# Nanobody variants against a Nocardioides hotdog fold thioesterase

The target is a hotdog fold thioesterase from Nocardioides, or possibly one domain of it.

Target sequence: MTSQSSAPVDNYAKHLGVSIVQHGGGHAESFVTVTSDHLNPHGTTHGAFLFSVSGIALAAAANNETHSGVISHVAIDYLRPVREGDELRAEAKVDVRLPKEDIYVVKVCRGDEVVARATGRGNRRERA

Starting nanobody, numbered sequentially rather than by an antibody scheme: EVQLVESGGGLVQAGGSLRLSCVASGIFKDTNLVAWYRQPPGNERDWVATIHKPWSIGADSVKGRFTVSRDNAKNTLYLQMNSLEPEDTATYYCWDPRHGIWGQGTLVTVSS

Structure prediction before any mutation:
């Protein structure tokens, strides 16, 4: 997505402390520092939180100036433990463009290390 | 109160270089995430580059030519633009996604 001065606020991302940078062209990123509010009862980062960070990046990638995307499927693999204080970057990029949908890949990184990976499907609609 | 102020724009010939600055004030100091965007005449804003320690990330269209950096002592972010092309002509903005703050923009014109 290209930058828009009037783009709507992602209130869920704001609630979680997740910042979004939209790149356009089916590409977006989300960034977050893991806090104690993001932890599971065992003191590591909750899988649902990592899913949310990935989903926020995915939604941002699927929505741009020319079309919107409704995400209909997400699959995520949790690859490494994530702990309080970790700085995370989730990058969502379109992988396959189909006639009415796009397939995205998402990588969640801590530095150079991939800690989670997802795929997503977005049903594409053109903007008016 | 938080403000971003861009500077350093101007007229330059193709192949030339410019260095843009984005100065942050107020509670914006110590912001670890800032992005550069540009708006070509008559077009929408396009993402150019992001700095978020330890990452420095640039759009494919400017990769290898533009570099982002930060001077924390001066609360200043830089966009070093080399090998400029006419298609790089745009108003360049810095953006703080955490606070939802845009700078006012600085115009770069690249003549052929």
């Amino acid at each position: 997505m290209t930058s828009q001065s009037s783009a709507p606020v992602d209130n869920y991302a704001k609630h979680l402390g997740v910042s979004i940078v939209q790149h356009g062209g089916g590409h977006a990123e989300s960034f977050v520092t893991v806090t104690s509010d993001h932890l599971n009862p065992h003191g590591t980062t909750h899988g649902a939180f990592l899913f949310s960070v990935s989903g926020i990046a995915l939604a941002a990638a699927a929505n741009n100036e020319t079309h919107s995307g409704v995400i209909s499927h997400v699959a995520i693999d949790y690859l490494r433990p994530v702990r309080e204080g970790d700085e995370l970057r989730a990058e969502a990029k379109v992988d396959v463009r189909l006639p009415k949908e796009d397939i995205y890949v998402v990588k969640v990184c801590r530095g150079d290390e991939v800690v989670a990976r997802a795929t997503g499907r977005g049903n594409r609609r053109e903007r008016a | 109160e938080v403000q971003l102020v861009e500077s350093g724009g101007g007229l330059v010939q193709a192949g030339g270089s410019l260095r843009l600055s984005c100065v942050a004030s107020g509670i914006f100091k110590d912001t670890n995430l800032v992005a550069w965007y540009r708006q070509p005449p008559g077009n929408e804003r396009d993402w150019v580059a992001t700095i978020h320690k330890p990452w420095s990330i640039g759009a494919d269209s400017v990769k290898g030519r533009f570099t982002v950096s930060r001077d924390n002592a001066k609360n200043t972010l830089y966009l070093q633009m080399n090998s400029l092309e006419p298609e790089d002509t745009a108003t360049y903005y810095c953006w703080d996604p955490r606070h939802g703050i845009w700078g006012q923009g600085t115009l770069v014109t690249v003549s052929s």

All structures and binding effects described here are computed predictions, and none has been measured.

## CDR1 and CDR3 along the target's strands

The first variant changes the binder's Leu33 to Phe in CDR1 and Gly100 to Gln in CDR3. It scores above the starting design, and both changes are kept. Phe33 retains leucine's packing against the target's Val21 and Phe31 and also reaches Ser19, while Gln100 only grazes target Val9. Fuller coverage of this hydrophobic patch may explain the gain, although neither change is isolated.

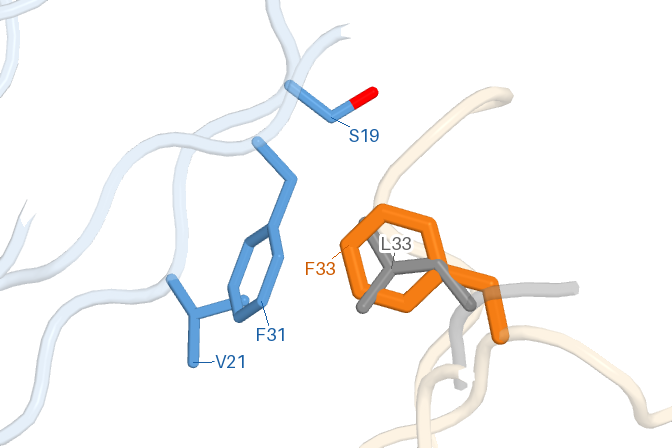
Leu33 to Phe beside Ser19, Val21 and Phe31, with the old side chain in gray, the new one in orange and target residues in blue. These views use one predicted model apiece and draw its polar contacts as dashes; some don't hold up in repeat predictions, and the text doesn't count them.

Changing Phe33 to Val, Ile57 to Arg in CDR2 and Pro97 to Ala in CDR3 is predicted to boost binding, and all three carry forward. The pose shifts, with Val33 still against target Ser19 and Phe31. Arg57 trades isoleucine's packing on target Arg89 for a salt bridge with Glu29, though it lies near Arg89's like charge.

Ala97 leaves proline's contact with target Val21, rests on Ser19 and forms a backbone-to-backbone hydrogen bond with Ile20. Unlike proline, alanine has a backbone NH to donate, which may help CDR3 pair with this strand. The binder's Trp95 and Arg98 also gain hydrogen bonds to the target backbone.

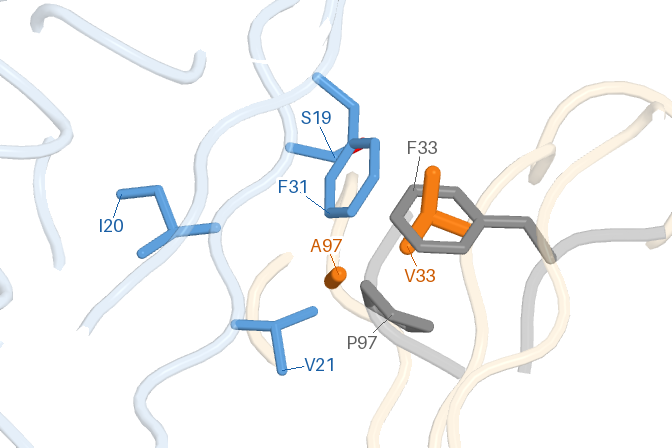
Phe33 to Val and Pro97 to Ala, with target Ser19, Ile20, Val21 and Phe31.

With Thr50 to Arg in CDR2 and Ala97 to Met, the variant scores far below the best design so far. No reliable pose emerges. Thr50 sat at the fringe of target Val21 and Ala97 lay against the strand, so either longer side chain could crowd the interface.

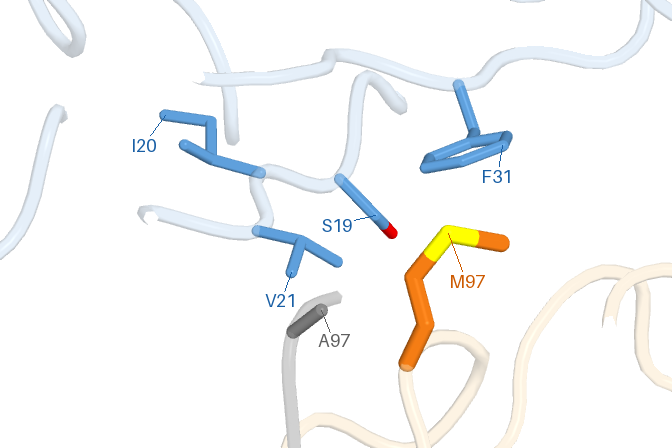
Ala97 to Met, with target Ser19, Ile20, Val21 and Phe31.

## CDR2 and the flanking CDR1 and CDR3 contacts

His52 to Trp, alone in CDR2, is predicted to be advantageous and is retained. Histidine packed only on target Phe31, whereas tryptophan also covers Glu87, Leu88 and Arg89. Its broader ring plausibly suits this surface of neighboring strands. In addition, binder Ala35 meets target Val21, and Arg57 gains a salt bridge with target Glu91.

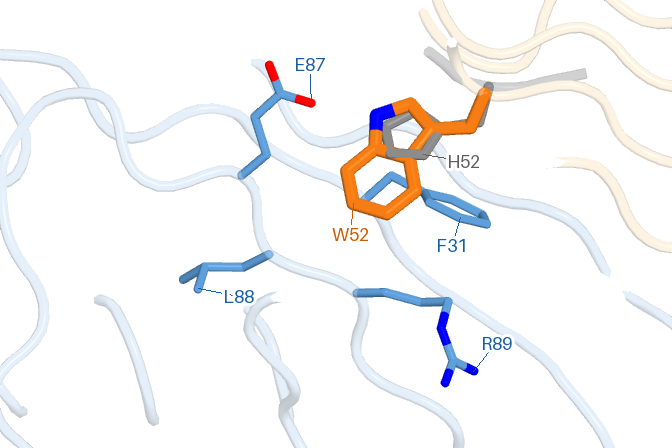
His52 to Trp, with target Phe31, Glu87, Leu88 and Arg89.

Predicted affinity is much lower when Asn32 to Thr in CDR1, Trp55 to Phe in CDR2 and Gln100 to Glu are combined. Thr32 loses only a marginal contact with target Thr33, and Phe55 preserves the packing on Phe31 and Arg89. In the best design so far, Gln100 packs on target Val9, Asp10 and Lys14 and hydrogen-bonds to the Asp10 backbone. Glu100 keeps only Val9, and Ala97 loses its bond to target Ile20. A carboxylate lacks glutamine's hydrogen-bond donor and may be repelled by Asp10, making it a likely but unproven cause.

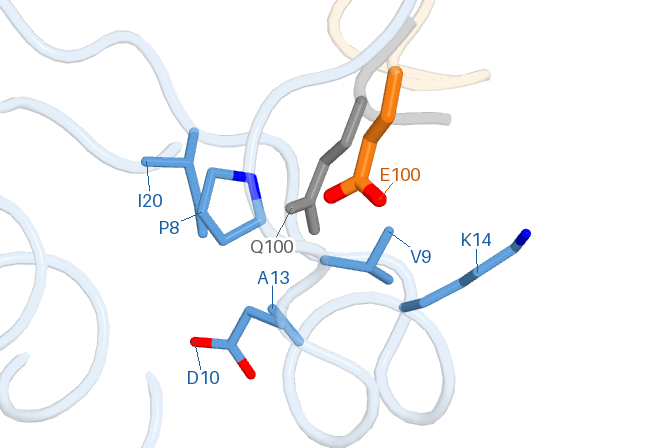
Gln100 to Glu, with target Val9, Asp10, Lys14 and nearby residues.

Arg98 to Glu in CDR3 is expected to give a weaker binder. Arginine packs on target Gly17 and bonds to the Lys14 backbone, while its own backbone bonds to Ser19. Glutamate merely brushes Ser19, and the bond from Ala97 to target Ile20 also disappears. Arginine's reach and hydrogen-bond donors appear to help anchor the loop.

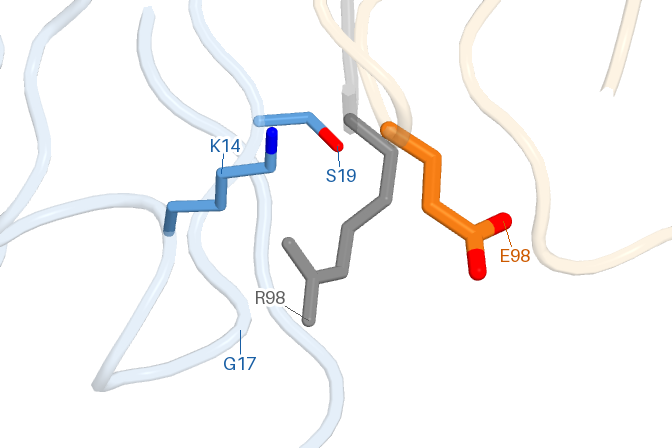
Arg98 to Glu, with target Lys14, Gly17 and Ser19.

A variant carrying Lys53 to Ile and Trp55 to Arg in CDR2, plus Ala97 to Val, scores far below the best design so far. Its placement on the target is uncertain. Lys53 had little contact beyond a brush with target Glu87. Arg55 could repel target Arg89, and branched Val97 could disturb the pairing with Ile20, but these effects cannot be separated.

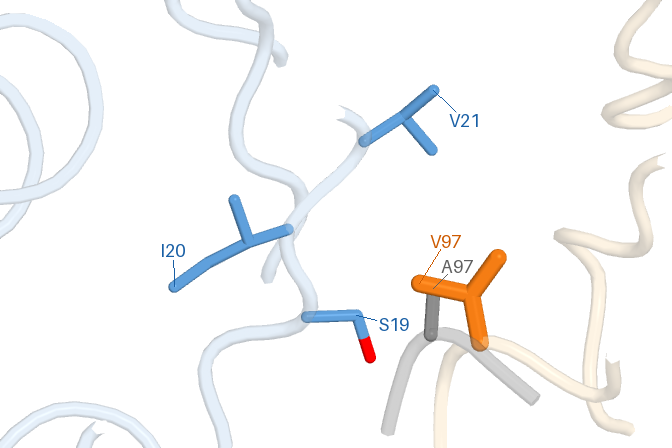
Ala97 to Val, with target Ser19, Ile20 and Val21.

Together, Asn32 to His, Arg57 to Asn and Trp95 to Ser in CDR3 are predicted to diminish binding. None of the new residues holds a lasting contact. Short, neutral Asn57 gives up the salt bridges to target Glu29 and Glu91, and Ser95 loses tryptophan's hydrogen bond to the Ile20 backbone. Either loss could account for the decline.

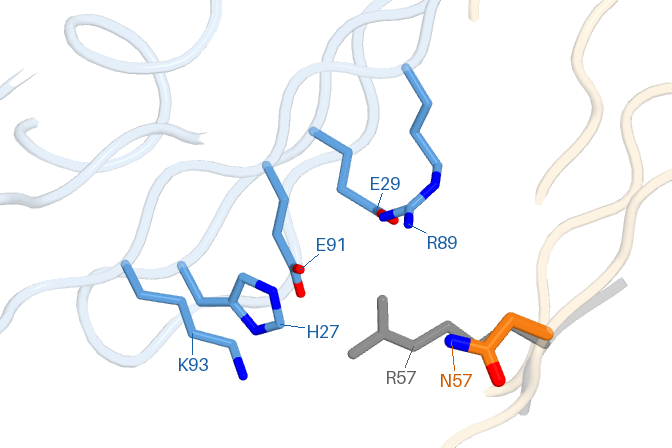
Arg57 to Asn, with target Glu29, Arg89, Glu91 and nearby residues.

Pairing Arg57 to Pro with Arg98 to Gln lowers predicted affinity. Pro57 forms neither salt bridge. Gln98 retains the backbone bond to target Ser19 but loses the contacts with Lys14 and Gly17. A new salt bridge between binder Lys53 and target Glu87 apparently does not compensate.

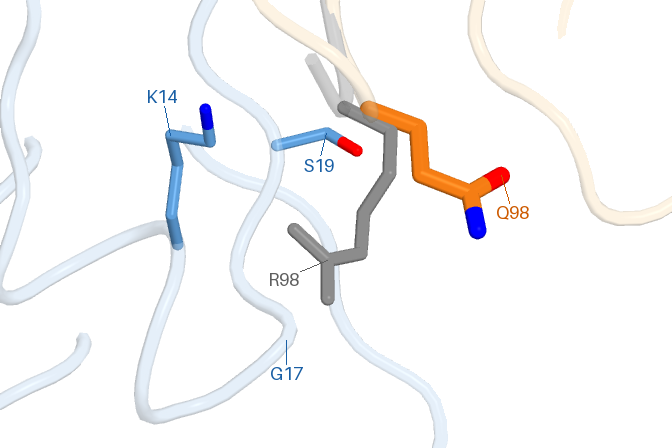
Arg98 to Gln, with target Lys14, Gly17 and Ser19.

Trp55 to Ser is predicted to be tolerated, with no clear gain, so the best design so far keeps Trp55. Serine abandons the packing on target Phe31 and Arg89, and Arg57 now leans on Arg89 and loses its bridge to Glu91. These contacts seem dispensable, perhaps because Trp52 covers much of the same surface.

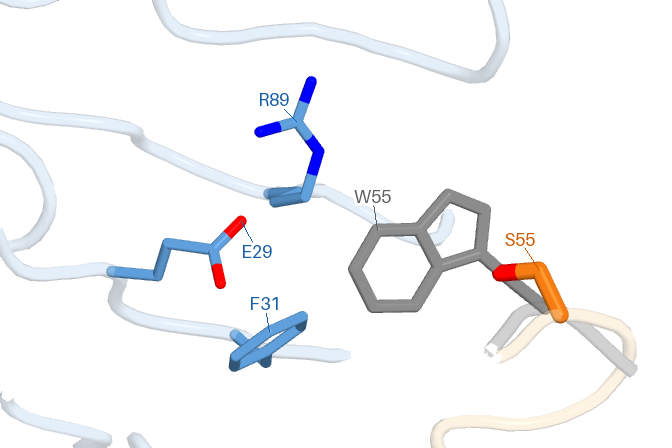
Trp55 to Ser, with target Glu29, Phe31 and Arg89.

## The Ile20 strand and its surroundings

Combining Ala97 to Val with Gln100 to Trp is predicted to be highly damaging. Val97 still packs on target Ser19 and Ile20 but lacks the backbone bond. Trp100 spreads across target Ala7 to Asp10 and reaches Ile20, yet loses glutamine's bond to Asp10. Trp95 also loses its bond to target Ile20. The added bulk seems a poor substitute for these hydrogen bonds.

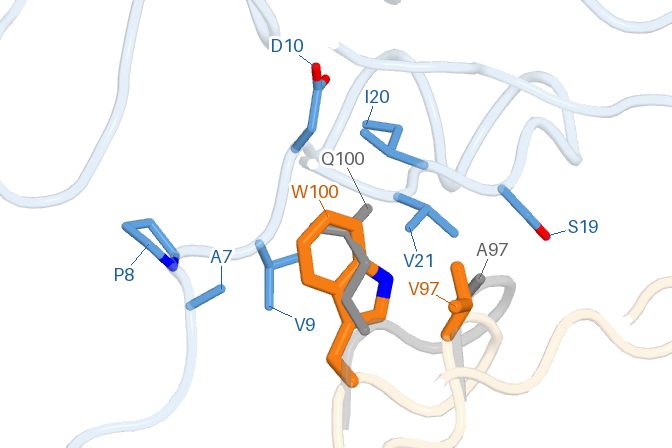
Gln100 to Trp and Ala97 to Val, with target Ala7 to Asp10 and Ser19 to Val21.

Asn32 to Val leaves predicted affinity about the same and is not adopted. Asparagine only skims target Thr33, and valine finds no stable partner, consistent with a position at the edge of the interface.

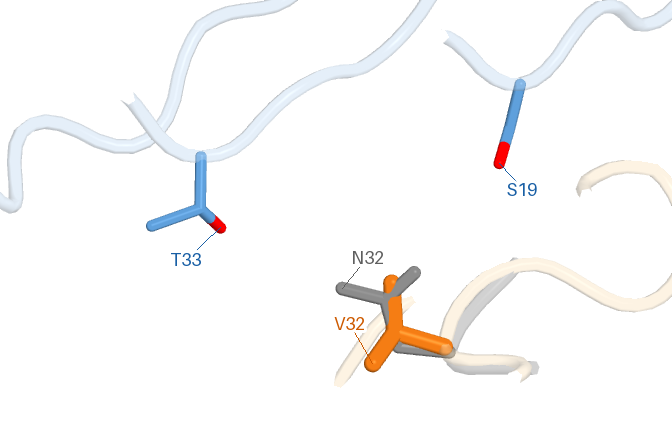
Asn32 to Val, with target Ser19 and Thr33.

With Trp52 to Leu and Ala97 to Phe, the variant is expected to be a much weaker binder. The prediction yields no dependable pose. Leucine offers less surface for the target's Phe31 and Arg89, while phenylalanine may be too large to sit against Ser19 and Ile20. Either or both could be responsible.

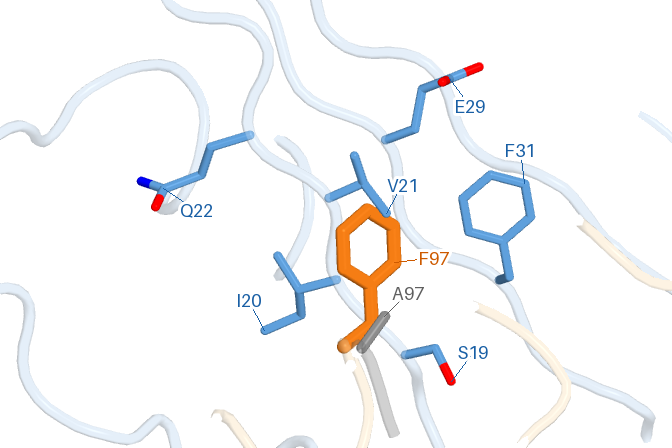
Ala97 to Phe, overlaid on the earlier design's pose, with target Ser19 to Gln22, Glu29 and Phe31.

Asn32 to Asp scores below the best design so far. Aspartate makes no persistent contact itself, but Ala97 loses its bond to target Ile20, and Arg98 releases Lys14 and Gly17. The negative charge may unsettle CDR3 indirectly, although the contacts do not show how.

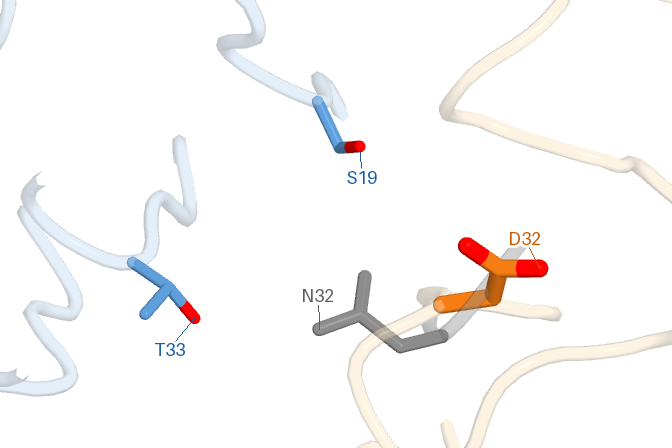
Asn32 to Asp, with target Ser19 and Thr33.

Changing Asn32 to Leu is predicted to be neutral, and Asn32 stays. Like valine, leucine drops the faint contact with target Thr33 and gains nothing, so extra hydrophobic surface seems to go unused here.

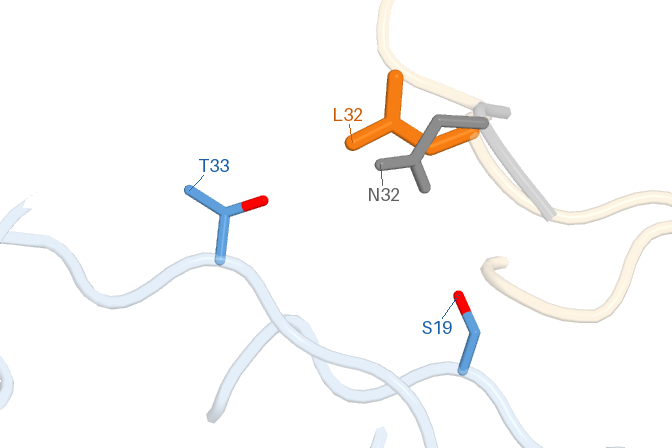
Asn32 to Leu, with target Ser19 and Thr33.

Predicted affinity falls sharply with Thr50 to Val, Arg57 to Lys and Ala97 to Tyr. Val50 packs on target Phe31, and Lys57 preserves both salt bridges. Tyr97 touches target Ser19 and Ile20 without the backbone bond, and Trp95 and Arg98 lose their bonds to Ile20 and Lys14. This pattern implicates the bulky tyrosine, though it is not tested alone.

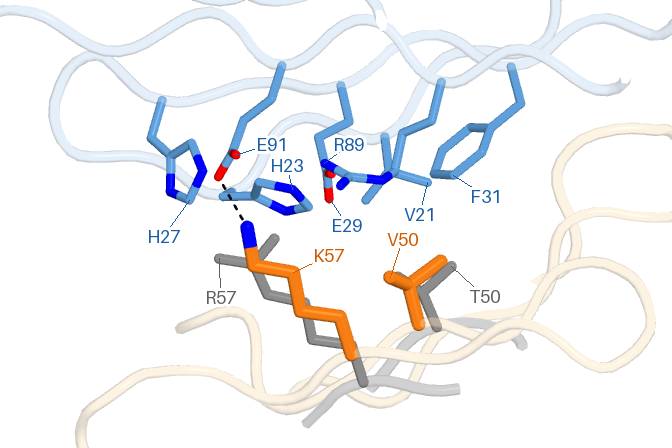
Arg57 to Lys and Thr50 to Val, with target Val21, Glu29, Phe31, Glu91 and nearby residues.

Gln100 to Met is predicted to diminish binding. Methionine still packs on target Val9 and Lys14 but cannot reproduce the amide's hydrogen bond to Asp10. The bonds from Ala97 to target Ile20 and from Arg98 to target Lys14 vanish too, suggesting that the CDR3 contacts support one another.

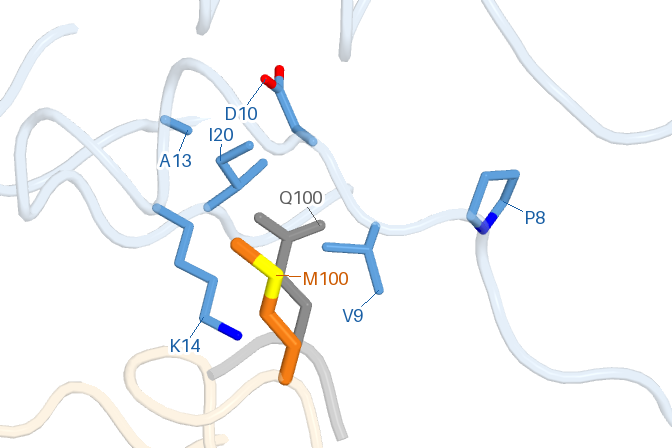
Gln100 to Met, with target Val9, Asp10, Lys14 and nearby residues.

The combination of Ala35 to Phe in CDR1, Ala97 to Glu and Arg98 to Ser scores far below the best design so far. No bound arrangement is predicted with confidence. Both alanines fitted against the target strand from Ser19 to Val21, where larger groups may clash, and serine lacks arginine's reach toward Lys14. Their individual effects remain unresolved.

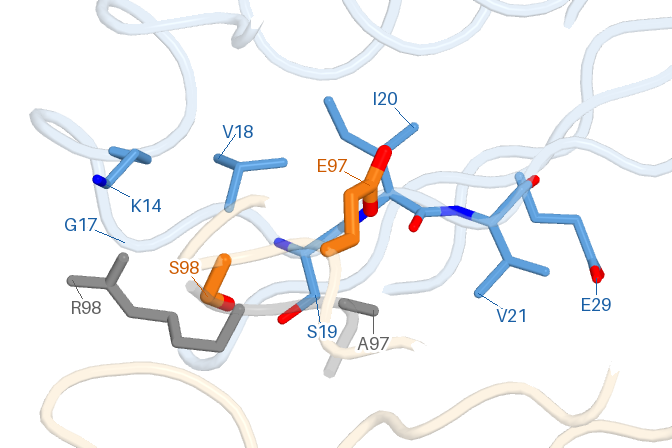
Ala97 to Glu and Arg98 to Ser, overlaid on the earlier design's pose, with target Lys14, Gly17 to Val21 and Glu29.

## The overall interface

The best design overall carries Leu33 to Val, His52 to Trp, Ile57 to Arg, Pro97 to Ala and Gly100 to Gln. It scores far above the starting nanobody, and its interface is predicted with confidence.

Final sequence: EVQLVESGGGLVQAGGSLRLSCVASGIFKDTNVVAWYRQPPGNERDWVATIWKPWSRGADSVKGRFTVSRDNAKNTLYLQMNSLEPEDTATYYCWDARHQIWGQGTLVTVSS

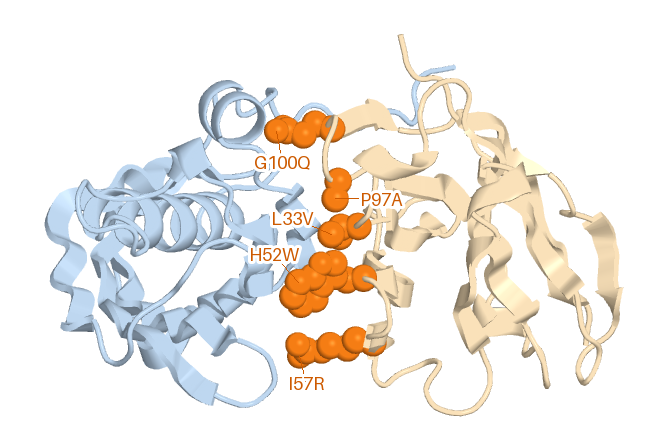
The final complex, with the target in pale blue, the binder in pale orange and side chains that differ from the start as orange spheres.

The predictions favor a CDR3 that hydrogen-bonds to the target's backbone: Trp95 and Ala97 to Ile20, Arg98 to Lys14 and Ser19, and Gln100 to Asp10. Position 97 appears to need a small residue with a free backbone NH. Every variant that replaces this alanine scores far lower, although each also carries other changes. Position 98 favors a long, positive side chain, and position 100 a neutral amide.

On the adjoining surface, the predictions favor a broad aromatic residue at binder position 52 over target Phe31 and Glu87 to Arg89, and a positive residue at 57 facing Glu29 and Glu91. The binder's compact Val33 and Ala35 cover target Phe31 and Val21. Position 55 tolerates serine, and position 32 accepts valine or leucine. The changes to avoid are those predicted to disturb CDR3's hydrogen bonds: bulk at 97, acidic residues at 32, 98 and probably 100, and hydrophobic replacements for Gln100.